Designing a miniprotein against a STAS domain

The target is a STAS domain-containing protein from Mycobacteriales. Its site poses a problem of mixed chemistry: loops rich in small, nonpolar and hydroxyl-bearing residues lie among charges of both signs. A binder must cover the greasy parts while making up for the water it strips from polar groups. All structures and binding changes here are computed predictions, not experimental observations.

Target sequence: MTVLDAPSLAGSRDTAQQLLRALPHDLSDAEVILDCGGLLAATVSFADELVHEILVVRHARALRVVRVSDDEFGEYLAQRATEHEVSDRLSVA

Starting binder: EEEMERVVEEIEKSDDEERLEEAMDYLEDLFKEYDEESPPHARFISKVKRLLRRGEVSFSDVIKLLVDFVKDVRKRRRNQ

A model of the two together, with the target as the first chain:
């Protein structure tokens, strides 16, 4: 189980890539927790990069997104997971 | 594309909150005018404006965020 802290302002795919540098390139044995307690604003591009990289490219067992105060970010994550056909491995709280 | 480069320049030149808000208003209008199917971009700008007005984010953080955001949007719009 691996925990990531979302930045306060997340405007791009590059920001997502910087956050993901802490993780191994193979997550097939891992569940990833994204803690959004400090996140104030995020773009759909940030959400898409996280979902695609964590669940599709690195094959994580699950992405659990917690403490989401920005309803739009949670909606972005769900939309992107549906597009990548990985909704069964995403949870947003 | 050329318009987004000018917006980035205006954002980087901003030396007070009033000028930065004017640049954000212009950018918001550009998204509404150019891409009727990209309302998340306009809502994101509105959200950042509210955060700045409330003092929840710093002037410099907003500048960095907007430049990063515009560059990312340009990258995704390769096929125009």
């Amino acid at each position: 189980m691996t925990v990531l802290d979302a930045p306060s302002l997340a405007g791009s795919r590059d920001t997502a890539q910087q956050l993901l540098r802490a993780l191994p390139h193979d997550l097939s044995d891992a569940e990833v927790i994204l803690d959004c307690g400090g996140l104030l604003a995020a773009t759909v591009s940030f959400a898409d990069e996280l979902v695609h990289e964590i669940l599709v490219v690195r094959h994580a067992r699950a992405l659990r997104v917690v403490r989401v105060s920005d309803d739009e970010f949670g909606e972005y994550l769900a939309q992107r997971a549906t597009e990548h056909e990985v909704s069964d491995r995403l949870s947003v709280a | 594309e050329e318009e987004m480069e000018r917006v980035v320049e205006e954002i980087e030149k901003s030396d007070d909150e009033e000028r930065l808000e004017e640049a954000m208003d212009y950018l918001e209008d550009l998204f509404k005018e150019y891409d009727e199917e990209s309302p998340p971009h306009a809502r994101f700008i509105s959200k950042v404006k509210r955060l700045l007005r409330r003092g929840e984010v710093s002037f410099s953080d907003v500048i960095k965020l907007l430049v990063d955001f515009v560059k990312d949007v340009r990258k995704r719009r390769r096929n125009q």

This 80-residue binder faces the site mainly with helices 3 and 4. Mutations are always in the binder, and each candidate is built on and compared with the template, the best design so far.

1. Problem: What does K47E/D68H/K75L do? Solution: Predicted binding is much weaker, and the template stays. In helix 3, binder K47 forms salt bridges with target D70 and E72, so glutamate there probably brings repulsion. In helix 4, D68 hydrogen-bonds to target S12 and T15, while K75 only grazes target D14. The candidate cannot be placed reliably, leaving its contacts unknown.

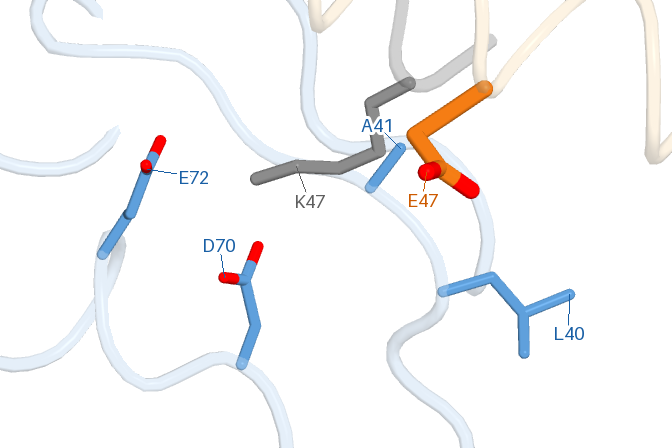
K47E near target L40, A41, D70 and E72, with the old side chain gray, the new one orange and target residues blue. These views use one predicted model apiece and draw its polar contacts as dashes; the discussion ignores those that don't recur across predictions.

2. Problem: How does R43E/L65N/F69Y/D72N fare? Solution: The predicted effect is negative, so it is set aside. Binder R43, in helix 3, pairs with target E72, which glutamate would likely repel. In helix 4, L65 and F69 rest on target L9 and T43, and D72 hydrogen-bonds to target S45 and the R13 backbone. With no dependable model, the loss cannot be apportioned.

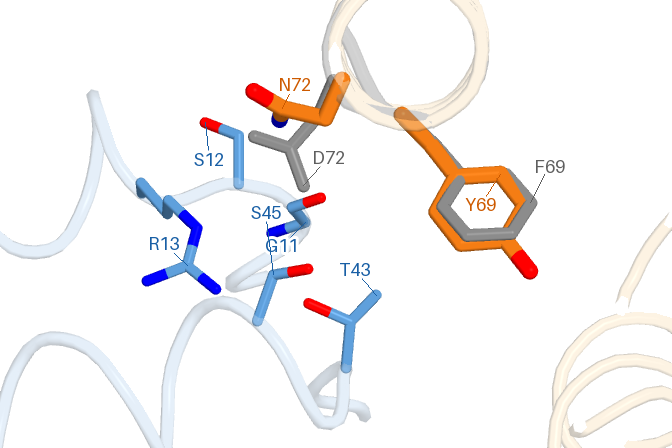
D72N and F69Y, overlaid on the template's pose, near target G11, S12, R13, T43 and S45.

3. Problem: What follows from R43L/K47F/L51M/D68H? Solution: This candidate is expected to be a far weaker binder and is dropped. Its position on the target is uncertain, but leucine and phenylalanine cannot reproduce helix 3's salt bridges, plausibly leaving target D70 and E72 without partners. Binder L51's contact with target L40 and D68's hydrogen bonds may also suffer.

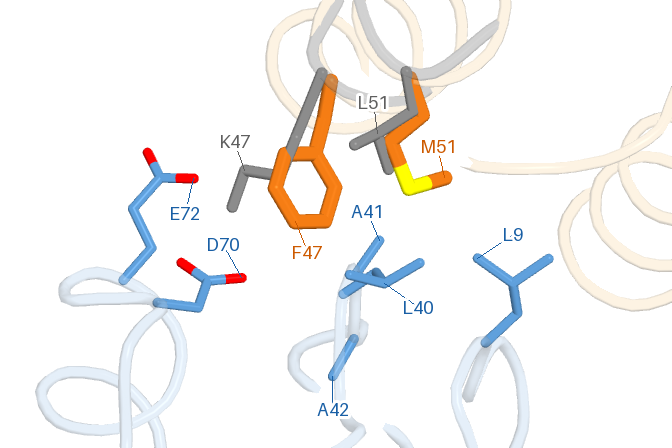
K47F and L51M, overlaid on the template's pose, near target L40, A41, D70 and E72.

4. Problem: What does A42I/D61E/L65E/D72E do? Solution: It is predicted to strengthen binding and becomes the template. Along helix 4, E61 reaches a hydrogen bond with target S8, where aspartate merely brushed L9. Binder E65 keeps leucine's packing on target L9 and adds hydrogen bonds to T15 and the G11 backbone. Binder E72 retains aspartate's bonds and also lies against target R13. Glutamate seems to suit this stretch by combining reach, a carbon stem and a polar tip. Binder I42 has no lasting contact, F44 gains packing on target G11, and D68 loses its bond to target S12.

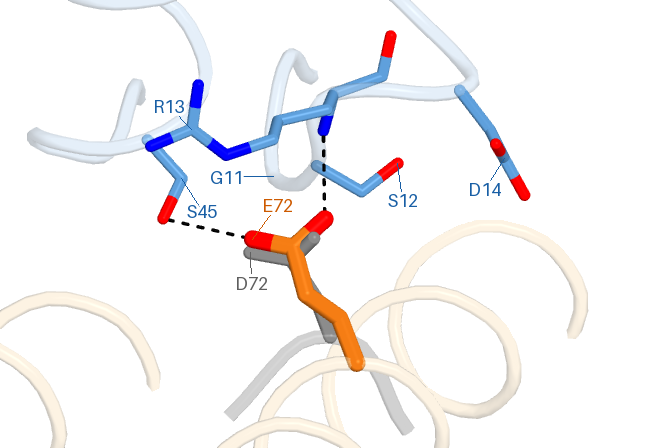
D72E near target G11, S12, R13, D14 and S45.

5. Problem: How does D16T/D35V/D68S compare? Solution: Predicted binding is essentially unchanged, and the template stays. Serine at binder position 68 removes a negative charge near target D14 and hydrogen-bonds to target S12, while binder E65 gains packing on target T15. The loop positions 16 and 35 make no lasting contact. The contacts look favorable and do not explain the flat result.

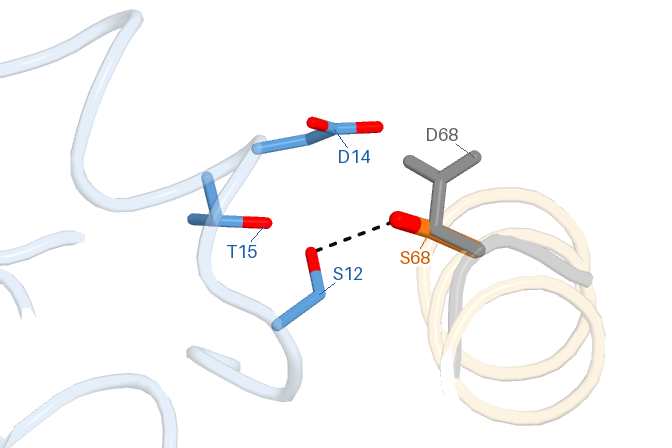
D68S near target S12, D14 and T15.

6. Problem: What about E17K/F59M/D68S? Solution: The predicted effect is positive, and all three mutations are carried forward. Binder S68 again trades a like charge near target D14 for a hydrogen bond to S12. Binder E65 now also packs against target A10 and G11 and bonds to the S12 backbone. K17 in helix 2 and M59 in helix 4 have no steady target partner, yet candidate 5 suggests that D68S cannot take sole credit.

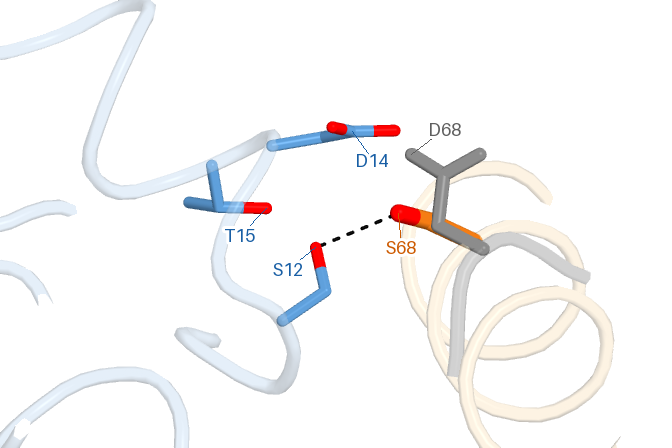
D68S near target S12, D14 and T15.

7. Problem: What does F44I/E61D/S68A do? Solution: Predicted binding is weaker, so the template stands. In helix 3, the ring of binder F44 covers target A10, G11, A41, A42 and T43; isoleucine keeps only T43. Binder D61 and A68 lose the hydrogen bonds to target S8 and S12, and E65 loses its contacts with target A10, the face of G11 and the S12 backbone. The smaller side chains apparently fall short of their partners.

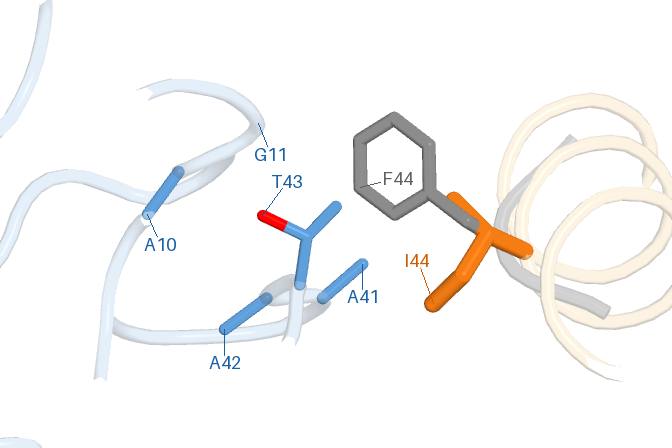
F44I near target A10, G11, A41, A42 and T43.

8. Problem: How does L51Q/E56Q/K64R/E65K fare? Solution: It is predicted to weaken binding sharply and is discarded. No trustworthy complex emerges, but lysine cannot accept hydrogen bonds as binder E65 does from the target's G11 and S12 backbone. Glutamine at 51 is probably a poorer neighbor for target L40. Binder E56 and K64 only skim target L40 and Q18, respectively.

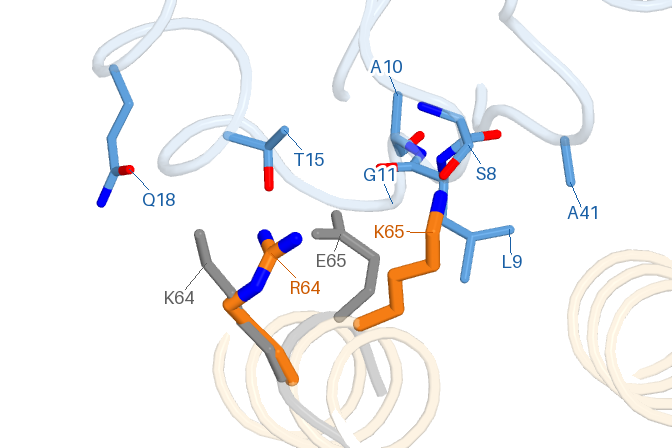
E65K and K64R, overlaid on the template's pose, near target L9, G11, T15 and Q18.

9. Problem: What is the effect of K47E/E61V/E65L? Solution: The predicted effect is strongly negative; the template remains. Although the binding mode is unresolved, binder E47 would again confront target D70 and E72 with a like charge. Valine and leucine cannot make helix 4's hydrogen bonds to target S8, G11, S12 and T15. Leucine at 65 is present in the starting design, so it need not be the main cause.

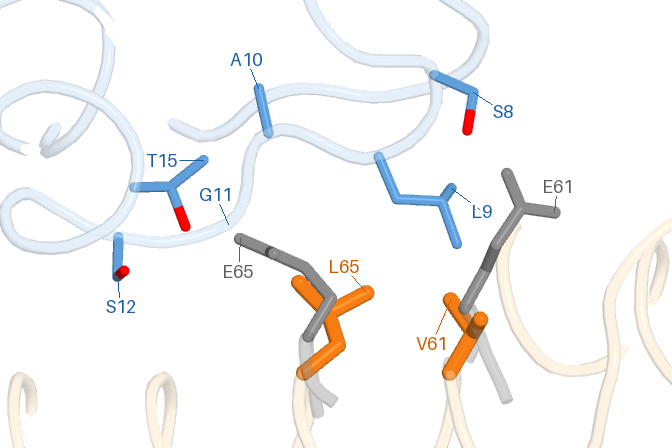
E65L and E61V near target S8, L9, G11, S12 and T15.

10. Problem: What does F44K/V57A/F69M/E72D do? Solution: Predicted binding is much weaker, and nothing is kept. The model finds no convincing placement. Lysine at binder position 44 would put a charge where a ring covers small, uncharged target residues. The loop's V57 and helix 4's F69 may lose packing on target L9 and T43, while position 72 returns to its shorter starting residue.

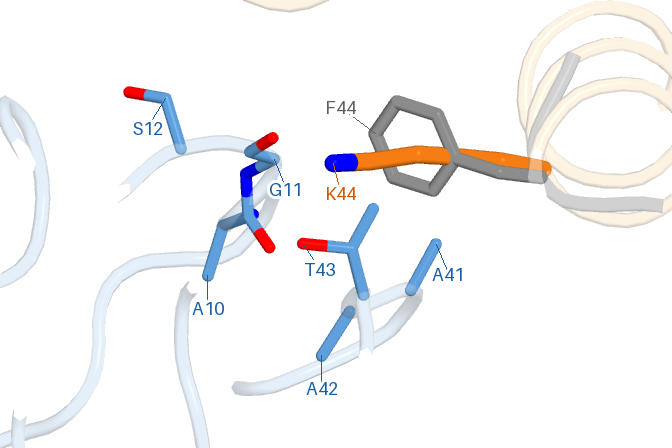
F44K, overlaid on the template's pose, near target A10, G11, A41, A42 and T43.

11. Problem: How does F44R/L51I/E56K/E72F compare? Solution: It is expected to be a much weaker binder, leaving the template in place. Its contacts are uncertain. Arginine at 44 probably pays to bury a charge, and phenylalanine at 72 cannot hydrogen-bond to target S45 or the R13 backbone. Binder positions 51 and 56 both border target L40, and their share is unknown.

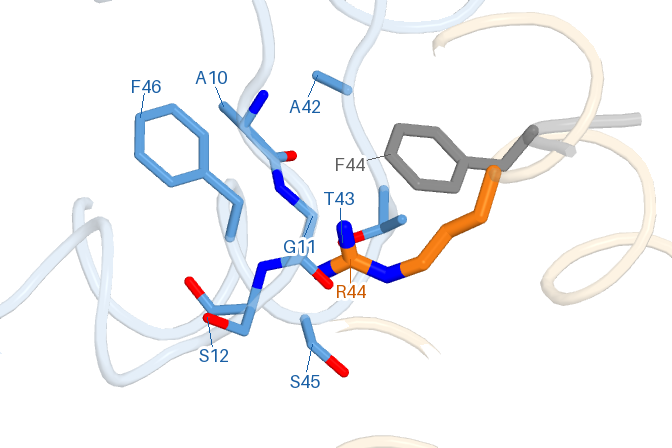
F44R, overlaid on the template's pose, near target A10, G11, A42, T43 and F46.

12. Problem: What follows from R43N/E61K/E65R? Solution: A large negative effect is predicted, so the template is retained. No reliable structure results, but asparagine lacks the charge and reach with which binder R43 meets target E72. Positions 61 and 65 switch from hydrogen-bond acceptors to donors, a likely mismatch with the backbone NH groups of the target's loop.

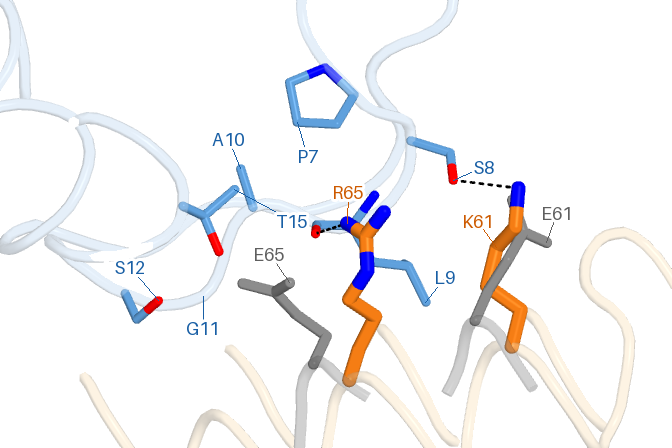
E65R and E61K near target S8, L9, G11, S12 and T15.

13. Problem: What does E28I/K47R/L66I/R76E do? Solution: Predicted binding is stronger, giving a new template. Binder R47 keeps lysine's packing on target A41 and its salt bridge to D70, and exchanges the bridge to target E72 for a hydrogen bond to the L40 backbone. Arginine's broad tip can serve several acceptors at once. In helix 4, binder E76 pairs with target R13, where arginine had no steady contact. Either change may help; I28 and I66 have no lasting target contact.

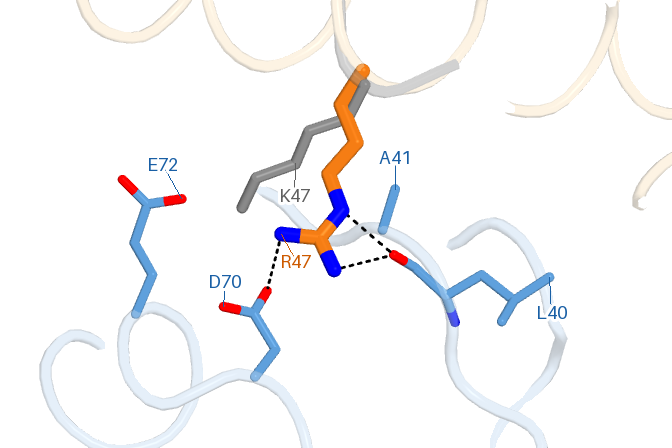
K47R near target L40, A41, D70 and E72.

14. Problem: How does R43Q/V48W/S68T/E76D fare? Solution: It is predicted to weaken binding greatly and is not kept. The docking is unsettled. Binder V48, in helix 3, fits against target L9, where tryptophan may be too bulky. Glutamine at 43 cannot form the salt bridge to target E72, branched T68 might disturb the bond to target S12, and shorter D76 might miss target R13.

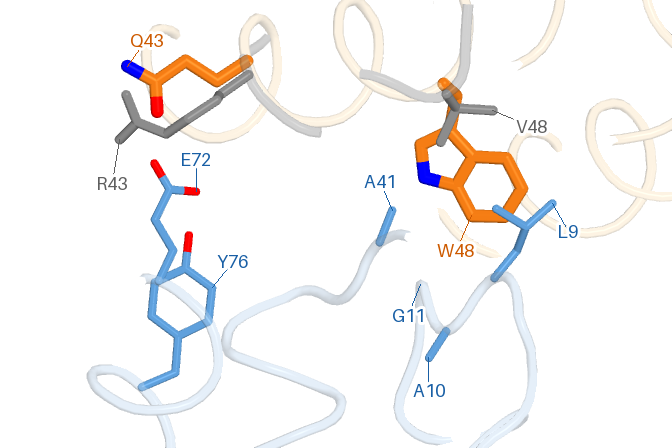
V48W and R43Q near target L9, A41, E72 and Y76.

15. Problem: What about V57L/E61Q/E72A? Solution: Predicted binding is far weaker; the template stays. Alanine at binder position 72 cannot supply glutamate's hydrogen bonds to target S45 and the R13 backbone, a plausible cause. Without a credible complex, the effects of L57 beside target L9 and Q61 beside target S8 remain open.

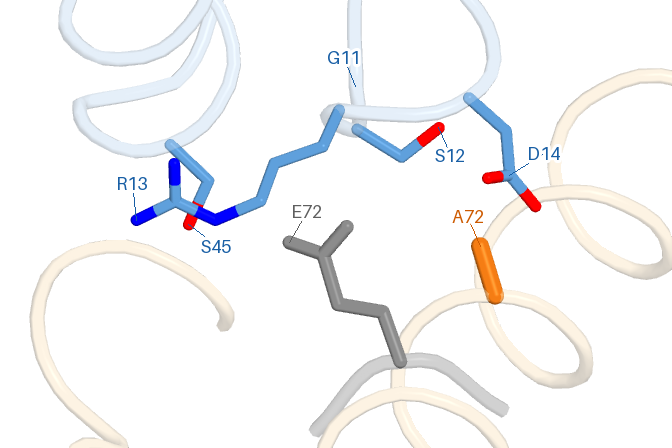
E72A near target S12, R13, D14 and S45.

16. Problem: What does R19E/P39G/S60D do? Solution: The predicted effect is about neutral, and the template is unchanged. These binder positions, in helices 2, 3 and 4, have no steady target contact before or after, which fits the result.

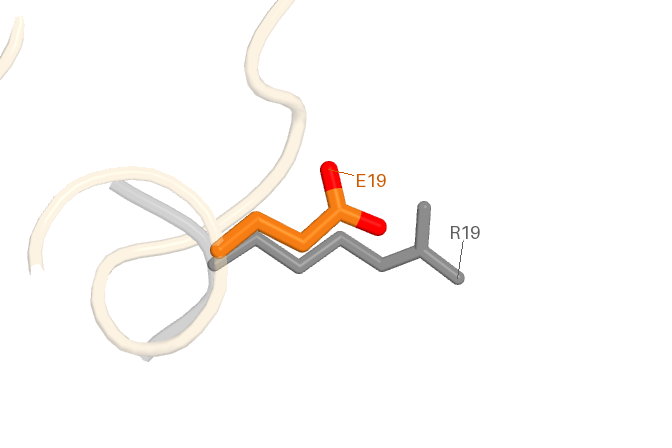
R19E, with no target residue close enough to draw.

17. Problem: What does E1S/A23N/P39G do? Solution: It is expected to be a much stronger binder and becomes the template. The positions lie at the binder's N terminus and in helices 2 and 3, and none holds a target contact before or after, so the contacts offer no explanation. An effect on the binder's own fold is possible. P39G also occurs in neutral candidate 16, and no mutation can be singled out.

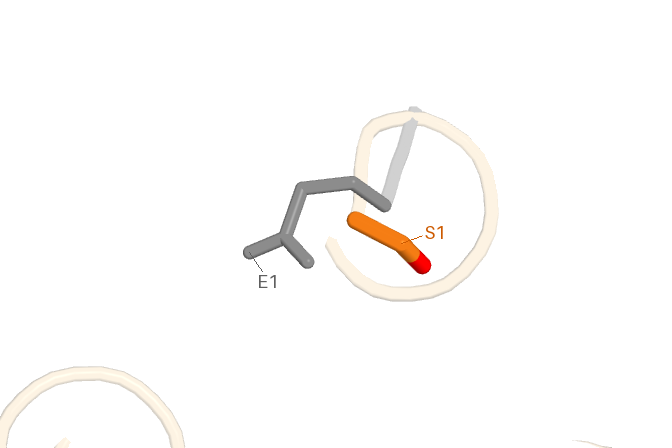
E1S, with no target residue close enough to draw.

18. Problem: How does R43H/L51K/E56Q/E72L compare? Solution: The predicted effect is strongly negative, and the template stands. Binder L72 rests on target D14, losing glutamate's packing on S12 and R13 and its bonds to S45 and the R13 backbone. Binder S68 also releases target S12. Binder H43 swaps the salt bridge with target E72 for a hydrogen bond and packing, though R47 picks up that charge. K51 still lies on target L40, and Q56 still only skims it. The lost polar contacts probably account for much of the decline.

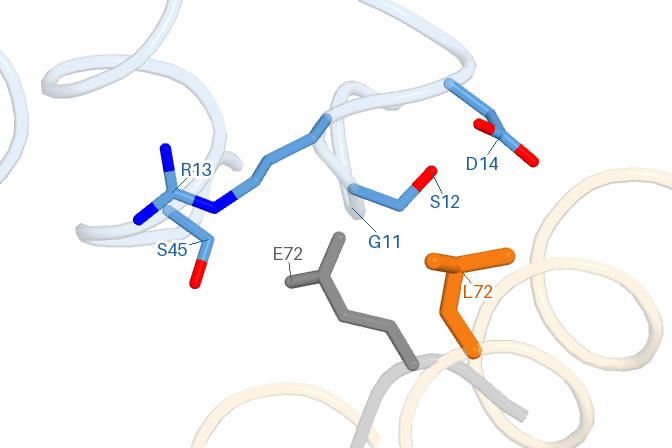
E72L near target S12, R13, D14 and S45.

The best design overall is candidate 17, which accumulates the mutations of candidates 4, 6, 13 and 17. Its interface is modelled with confidence, and its predicted binding is much stronger than the starting design's.

Final binder: SEEMERVVEEIEKSDDKERLEENMDYLIDLFKEYDEESGPHIRFISRVKRLLRRGEVSMSEVIKEIVSFVKEVRKERRNQ

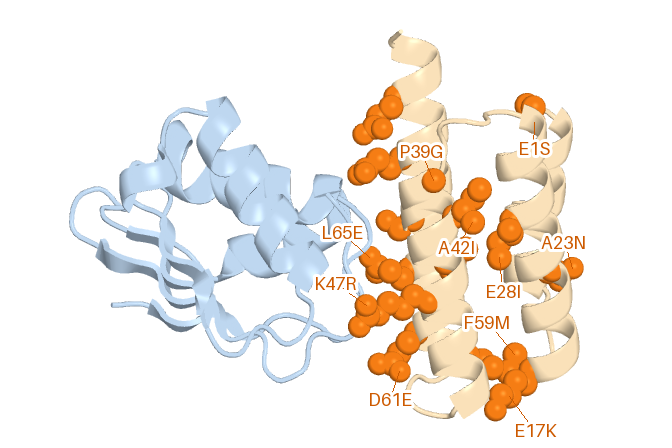
The final complex, with the target pale blue, the binder pale orange and side chains that differ from the start as orange spheres.

What does this target want? The predictions favor positive side chains on helix 3, with binder R43 facing target E72 and R47 facing target D70. They favor a broad aromatic ring at binder position 44, over target A10, G11 and A41 to T43. Nonpolar support comes from binder V48 and V57 on target L9, L51 on target L40, and F69 on target G11 and T43.

On helix 4, they favor glutamates at 61, 65 and 72, reaching target S8, T15, S45 and the backbone of G11 and R13, with a small, neutral serine at 68 for target S12. Binder E76's salt bridge to target R13 does not persist in the final model, so it is less certain.

The predictions disfavor losing positive charge at binder positions 43 and 47, shrinking or charging 44, placing a base at 65, and making 72 nonpolar. Because mutations always come in groups, these preferences are inferences, and positions away from the interface can also shift predicted binding.